# Reading a Binder Interface on a Response Regulatory Domain

The target is a response regulatory domain-containing protein from unclassified Candidatus Omnitrophota.

Target sequence: MNKILVIDDDQDLAEIIKAVLEYVGYSVLVSHEAKDGIIKAKEQKPDLILLDIVLPGMDGPEATKILKSENITKDIPVIFLTGLVSNEDTGSGLGSINIDGVEYQNIAKPFENEKLLEIIRSVLG

Starting binder sequence, the first template: QDPEEILERVYRRFARRADNGDHVSVSALDFFEVFLEILKKSPKNRDLYREAKKVFEELKRRAR

This is the structural model for those sequences.
Amino acid sequence: MNKILVIDDDQDLAEIIKAVLEYVGYSVLVSHEAKDGIIKAKEQKPDLILLDIVLPGMDGPEATKILKSENITKDIPVIFLTGLVSNEDTGSGLGSINIDGVEYQNIAKPFENEKLLEIIRSVLG
Amino acid sequence: QDPEEILERVYRRFARRADNGDHVSVSALDFFEVFLEILKKSPKNRDLYREAKKVFEELKRRAR
């Protein structure tokens, strides 16, 4: 059973994303800040992390660096959720967000449910 | 998880937000429409759909 961790300080959005993903059969965890999200990633070992790039305190890129620095979490795929990214340039080439030379996929908010599910399926199989 | 419990949880959360006079982000409202479509397609959820739609319209009104 695939387990997804959602890290987003928008609690209403995170709870709807959780419900939609659970409705189609995923197990979903939610965190509203990066530090809590990292703890849950270590303890629960999700198969995928959906991570808001803009968070209060520790932001998405910082959290990703920590996740990738540790053996127990470094192999967990990360997809970023972004609220201010222009969508005309996303999806071309190797992805739209570079962190320490590594490219990550991102999904611009607001987004369609079917687009979110398509990207999740492509990463998880 | 029982699919009906999942749908009811979302409704209760957003009903509470509406009752409190809270604002909800545009992104959350756009995704709430997806939730409404799920309810609309399920005949056994018709009553919940009607209540959730009322909640959506209230929250959308405040977002202006």

Every structure and every binding outcome described here is a computational prediction; none was measured in an experiment.

## 1. I6M and F31L

What happens when two hydrophobic residues of the binder change shape, I6 on helix 1 to methionine and F31 on helix 2 to leucine? The candidate is expected to be a weaker binder, so the template stays as it is. I6 packs against the target's A19 and E22, while M6 keeps only E22. F31 reaches L13, I16, I17, V20, F111 and L116; L31 loses V20 and L116. Leucine is smaller than phenylalanine, which probably explains its shorter reach, but the two mutations' effects can't be separated.

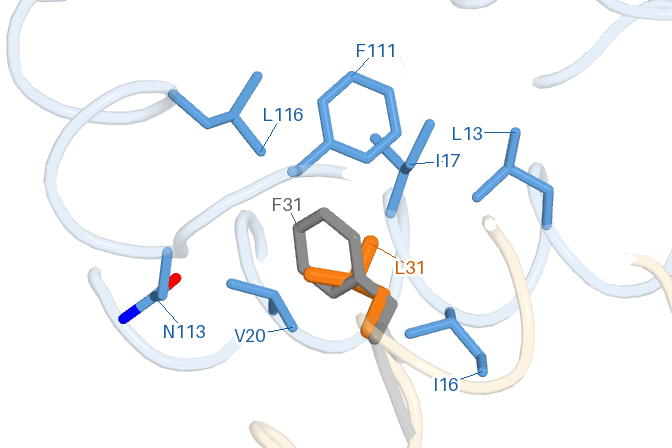
F31L in close-up, with the old side chain in gray, the new one in orange and the target's L13, I16, I17, V20, F111, N113 and L116 in blue. These views use one predicted model apiece and draw its polar contacts as dashes; the text goes by what most predictions agree on, which may be fewer bonds.

## 2. R13Q and V24Q

Can glutamine stand in for both R13, on helix 1, and V24, in the loop between the helices? Predicted affinity decreases sharply, and the template is kept. In the template, R13 forms a salt bridge with the target's D12 and also packs on Q11 and E15, while V24 rests on D12. The candidate's predicted placement is too uncertain to read new contacts from. A likely reason is charge: glutamine is neutral and cannot replace arginine's salt bridge.

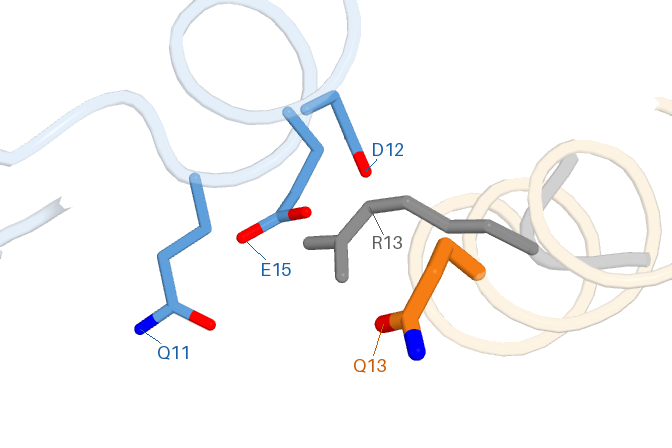
R13Q, laid onto the earlier design's pose, near the target's Q11, D12 and E15.

## 3. F14H and F31L

How does the binder respond when F14 on helix 1 becomes histidine and F31 on helix 2 becomes leucine? This pair is predicted to destabilize the complex severely, and the template does not change. F14 packs on the target's D12 and I16, and F31 covers the broad hydrophobic patch described earlier. No reliable pose emerges for the candidate. Histidine is more polar than phenylalanine and probably suits I16 less well. F31L also appears in the first candidate, where the predicted loss is milder, so F14H may matter here, though the pairing leaves that unproven.

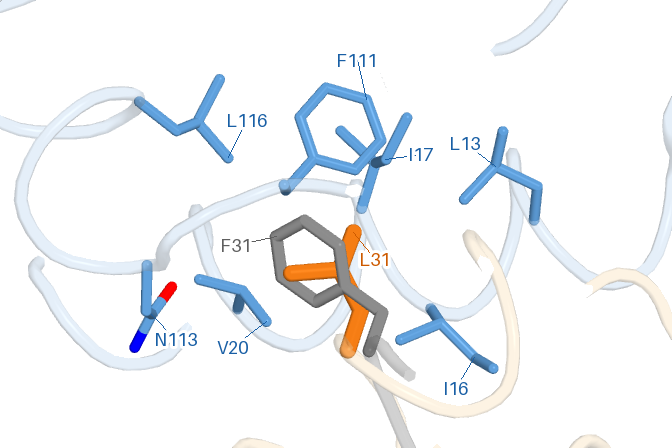
F31L near the target's L13, I16, I17, V20, F111, N113 and L116.

## 4. R9V and V34L

What if R9 on helix 1 gives up its charge to become valine, while V34 on helix 2 grows into leucine? The candidate is expected to be a much weaker binder, and it is set aside. R9 makes a salt bridge with the target's E22, and V34 packs on V20 and N113. The new side chains cannot be placed with confidence. Valine has no charge to pair with E22, a plausible part of the loss, but the share due to V34L is unknown.

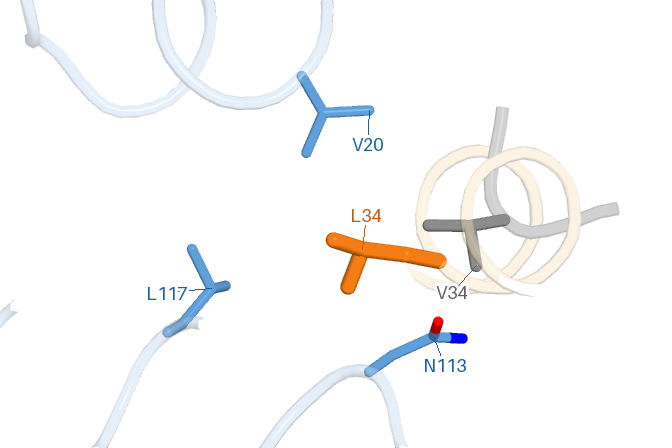
V34L near the target's V20, N113 and L117.

## 5. I6S and R17H

Both of these mutations are on helix 1: what do a serine at position 6 and a histidine at position 17 do? Predicted affinity increases, and this candidate becomes the template. S6 still packs on the target's A19 and E22, and it adds a hydrogen bond to E22. H17 exchanges R17's salt bridge with D12 for a hydrogen bond and packing on the same residue. Nearby, R9 gains a salt bridge with E15 but sits close to the like-charged K18, and V10 now packs on I16. Serine's polarity plausibly suits E22 better than isoleucine did, though the credit is shared between the two mutations.

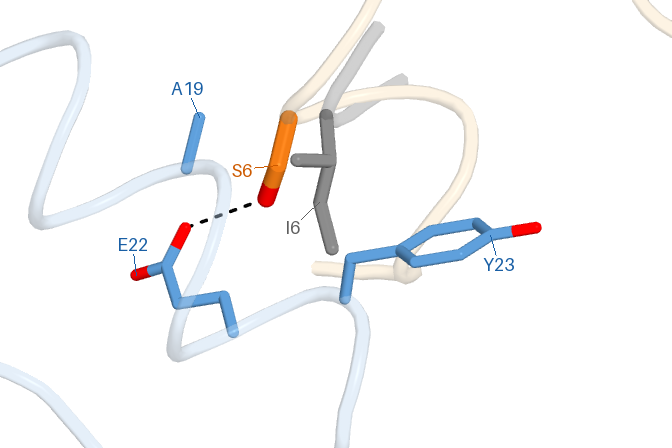
I6S near the target's A19, E22 and Y23.

## 6. I38M and N45L

Does it matter if I38 on helix 2 becomes the more flexible methionine and N45, in the loop after that helix, becomes leucine? Predicted affinity is essentially unchanged, and the template stays. I38 packs on the target's V20, Y23 and N113, whereas M38 holds only V20. Position 45 just grazes Y23 with either residue. Elsewhere, L7 picks up A19, and R9 moves out of K18's neighborhood. These small gains may offset the contacts lost at position 38.

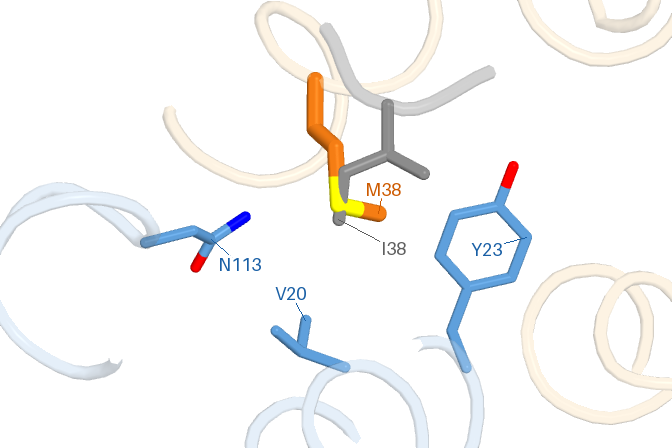
I38M near the target's V20, Y23 and N113.

## 7. S25W and F32Y

Is there room for a tryptophan in place of S25 in the loop, with F32 on helix 2 changed to tyrosine? The combination is predicted to destabilize the complex strongly, so the template is retained. S25 hydrogen-bonds to the target's D10, and F32 packs on I16. The candidate has no dependable pose. Tryptophan is far larger than serine and may not fit beside D10, but F32Y could also contribute.

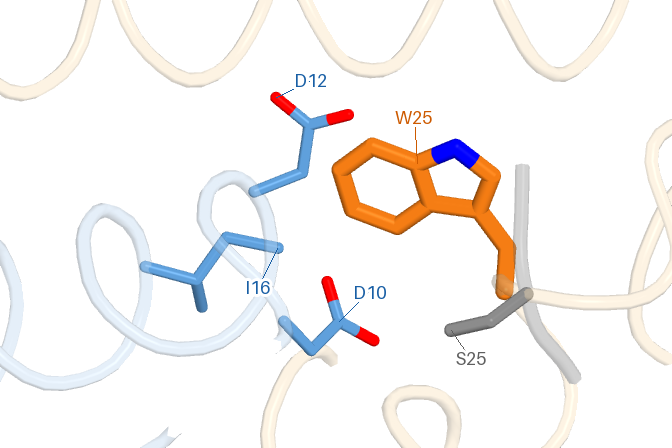
S25W near the target's D10, D12 and I16.

## 8. P3L and F32D

What follows when P3, near the start of helix 1, becomes leucine and F32 on helix 2 becomes aspartate? Predicted affinity drops steeply, and the mutations are not carried forward. P3 packs on the target's Y23 and F32 on I16; for the candidate, the prediction settles on no clear arrangement. A negative charge facing hydrophobic I16 is a likely problem, though P3L changes at the same time.

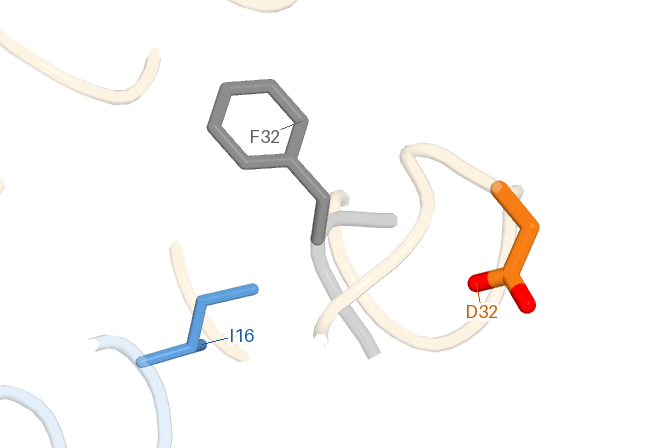
F32D, laid onto the earlier design's pose, near the target's I16.

## 9. F35Y and R64Q

Can mutations at the fringe matter, with F35 on helix 2 becoming tyrosine and R64 at the chain's end becoming glutamine? This candidate is expected to be a stronger binder, and it becomes the template. Position 35 touches the target's I16 only lightly, before and after, and position 64 has no lasting contact in either version. The contacts therefore do not explain the gain, nor do they show which mutation brings it.

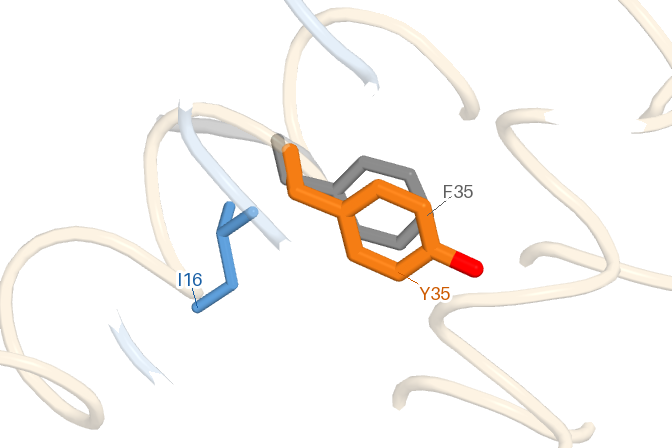
F35Y near the target's I16.

## 10. S25Q and S27D

How much do two serines matter if S25 in the loop becomes glutamine and S27, at the start of helix 2, becomes aspartate? Hardly at all by prediction: the affinity stays about level, and the template is unchanged. S25 loses its hydrogen bond to the target's D10, and Q25 merely brushes that residue. S27 skims D10, L13 and K109, while D27 packs on K109, and R13 no longer packs on D12. The attraction between aspartate and the oppositely charged K109 may balance what is lost.

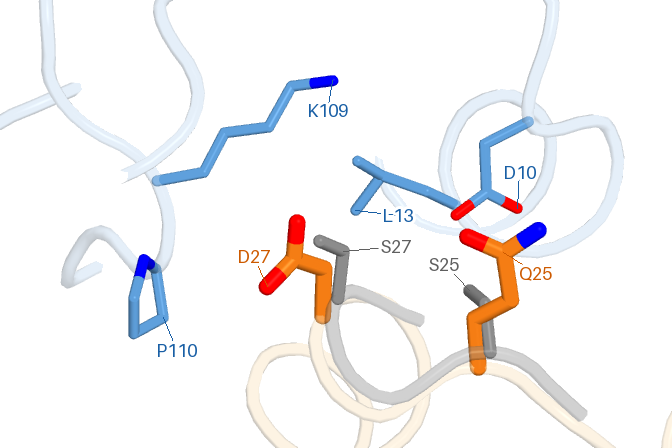
S27D and S25Q near the target's D10, L13, K109 and P110.

## 11. F31Q

What if F31, the large aromatic residue on helix 2, becomes a polar glutamine, with nothing else changed? The mutation is predicted to stabilize the complex, and it enters the template. F31 packs on the target's L13, I16, I17, V20, F111 and L116. Q31 gives up I17, V20 and L116, keeps L13, I16 and F111, and adds P110. Its side chain also hydrogen-bonds to the backbone of F111, which neither phenylalanine nor leucine can do. That bond plausibly outweighs the lost packing, along with R9's lost salt bridge to E15 and V34's lost packing on N113.

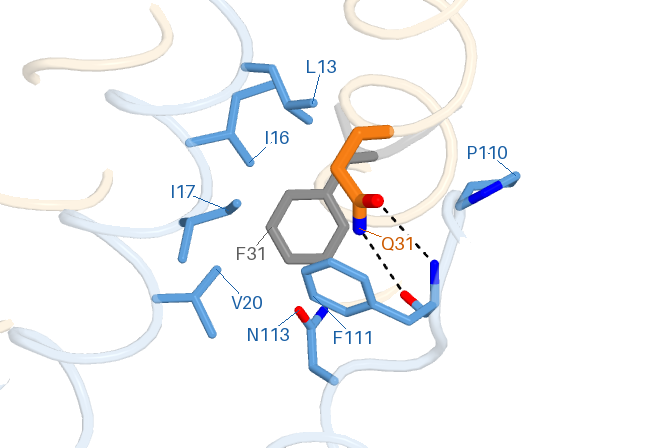
F31Q near the target's L13, I16, I17, V20, P110, F111 and N113.

## 12. A28I and D30E

Do slightly larger side chains fit at the start of helix 2, with A28 becoming isoleucine and D30 becoming glutamate? The candidate is expected to be a far weaker binder, and the template remains. A28 packs on the target's D12 and L13, whereas I28 packs on D10 and L13. Position 30 stays on P110 either way. S25 loses its hydrogen bond to D10, even as R9 regains a salt bridge with E15 and R13 packs on Q11. Isoleucine's extra bulk may disturb this tight corner, though D30E is not ruled out as a cause.

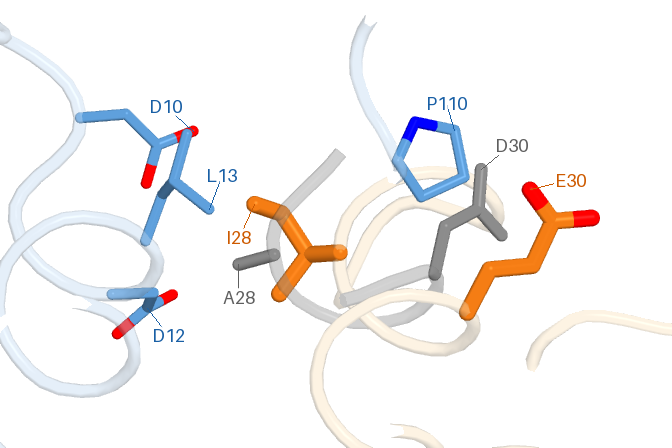
A28I and D30E near the target's D10, D12, L13 and P110.

## 13. R13Y

Can tyrosine do the work of R13 on helix 1 when it is the only mutation? Predicted affinity decreases, so arginine stays in the template. R13 packs on the target's D12 and E15 and forms a salt bridge with D12. Y13 keeps the packing and makes a hydrogen bond to D12, and V24 also comes to rest on D12. What is missing is the positive charge, the likeliest reason for the loss, and one that also fits the poor prediction for R13Q with V24Q.

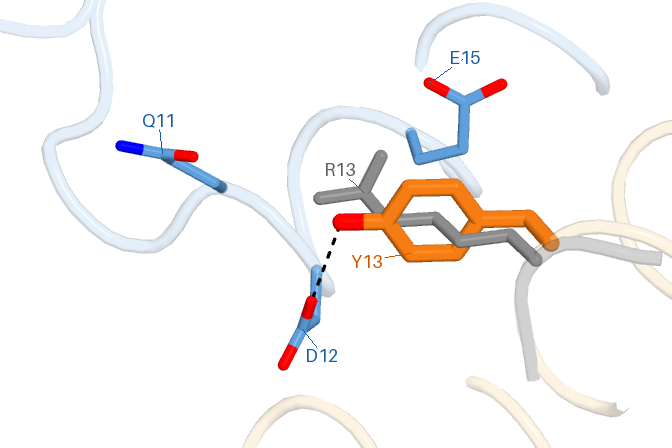
R13Y near the target's Q11, D12 and E15.

## 14. Q1S and I38M

I38M returns on the current template, this time with Q1, the first residue of the chain, changed to serine: what now? The pair is predicted to stabilize the complex, and the candidate becomes the template. Position 1 has no lasting contact with the target in either form. I38 packs on V20 and N113, while M38 keeps V20 alone. Fewer contacts do not explain a gain, and I38M made little difference beside N45L, so the source of the improvement remains open.

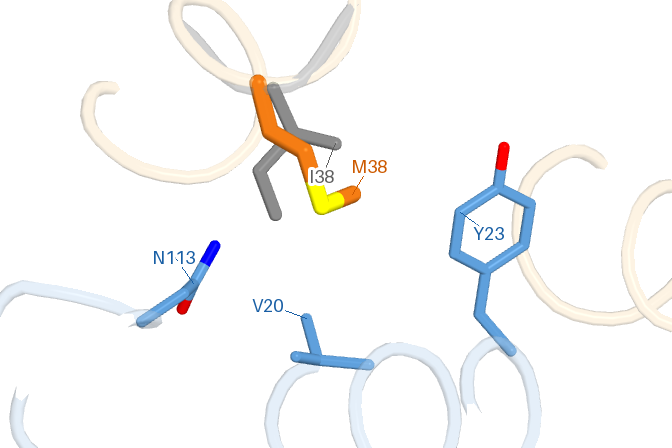
I38M near the target's V20, Y23 and N113.

## 15. D30F and V34E

What happens when helix 2 trades a charge for an aromatic ring at D30F, and a hydrophobic residue for a charge at V34E? The predicted affinity barely moves, and the template is kept. D30 packs on the target's P110, and F30 adds F111. V34 makes only light contact with the 110–113 stretch, while E34 forms hydrogen bonds with N113 through both its backbone and its side chain. M38 gains Y23, but Q31 loses P110. The new contacts look favorable, yet they bring no predicted benefit, and nothing in the contacts says why.

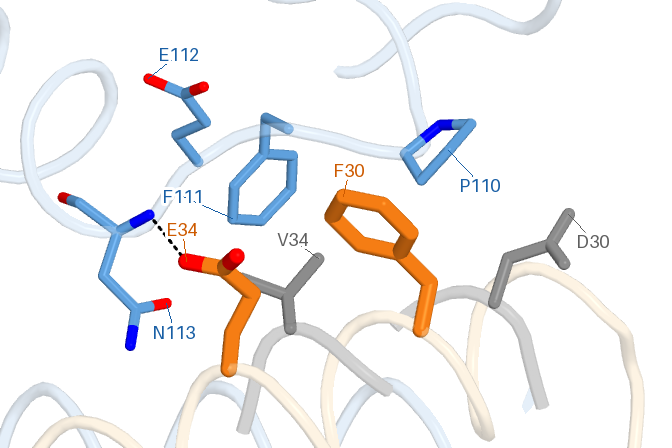
V34E and D30F near the target's P110, F111, E112 and N113.

## 16. L39V

Does trimming L39 on helix 2 to valine, as a lone mutation, change anything? The candidate is expected to be a weaker binder, so leucine stays. L39 has no steady contact with the target, whereas V39 packs on Y23. S1 also gains E22, and Y35 gains A19 and V20, but L7 loses its packing on Y23. With more contacts gained than lost, the interface does not account for the result.

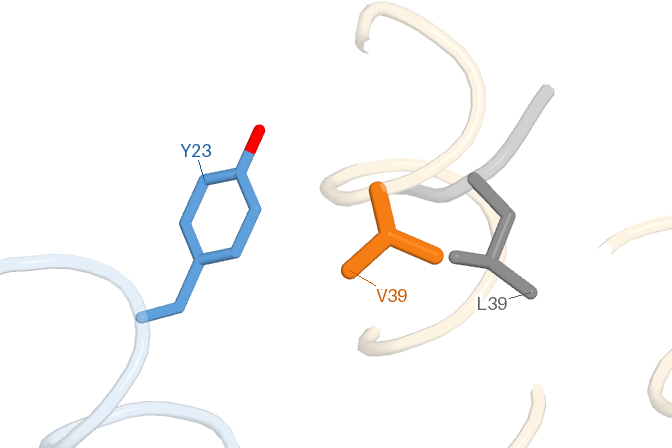
L39V near the target's Y23.

## 17. V10Y and M38E

How does the interface take a tyrosine at V10 on helix 1 together with a glutamate at M38 on helix 2? Predicted affinity falls dramatically, and the template stands. V10 packs on the target's I16 and M38 on V20, but the candidate yields no trustworthy pose. Placing a charge where methionine meets hydrophobic V20 is a probable cause, though the larger tyrosine may be equally to blame.

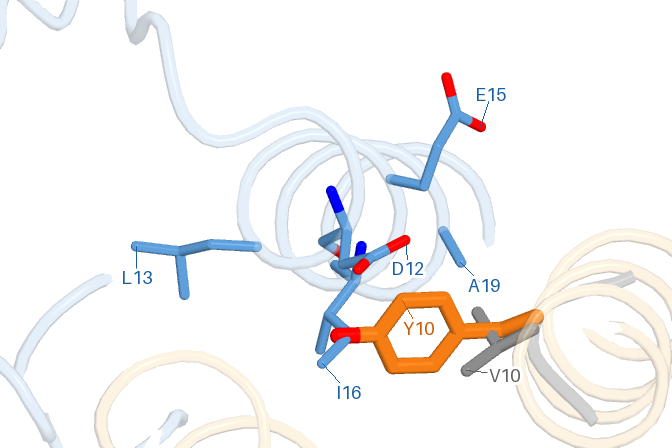
V10Y, laid onto the earlier design's pose, near the target's D12, L13, E15, I16 and A19.

## The Final Design

The last template is the best design overall. It carries Q1S, I6S, R17H, F31Q, F35Y, I38M and R64Q, and is expected to be a much stronger binder than the starting design, with a confidently predicted interface.

Final binder sequence: SDPEESLERVYRRFARHADNGDHVSVSALDQFEVYLEMLKKSPKNRDLYREAKKVFEELKRRAQ

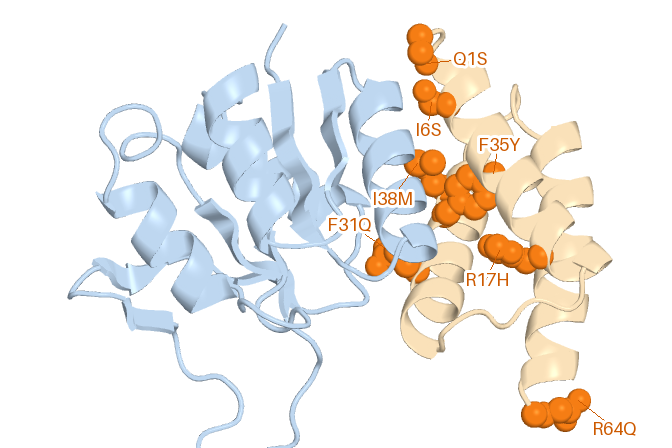
The whole final complex, with the target in pale blue, the binder in pale orange and the side chains that differ from the start as orange spheres.

## What This Target Wants from a Binder

The predictions favor a binder that matches the target's acidic residues with positive or polar side chains. Position 13 gives the clearest lesson: keep arginine facing D12, since tyrosine alone is predicted to weaken binding and glutamine fares badly in a pair. Arginine at 9 opposite E22, serine at 6 and histidine at 17 fit the same pattern, though each was tested only alongside another mutation.

Around I16 and V20, the predictions favor hydrophobic side chains: valine at 10, phenylalanine at 14 and 32, and methionine at 38. Polar or charged replacements at 14, 32 and 38 accompany severe predicted losses, always in pairs. Position 31 is the exception: glutamine, tested alone, improves the prediction, probably by bonding to the backbone of F111.

Near D10 and L13, small residues look safest, with serine at 25 and alanine at 28. Tryptophan at 25 and isoleucine at 28 both appear in candidates with large predicted losses, while glutamine at 25 seems tolerated. Proline at 3 and leucine at 7 pack on Y23 and are worth keeping, as is leucine at 39, even though it has no steady contact with the target.

Above all, the predictions favor keeping R13's charge, keeping acidic residues away from I16 and V20, and leaving the D10 corner uncrowded. Contact counts alone are a poor guide: some predicted gains come with fewer contacts, and some losses with more.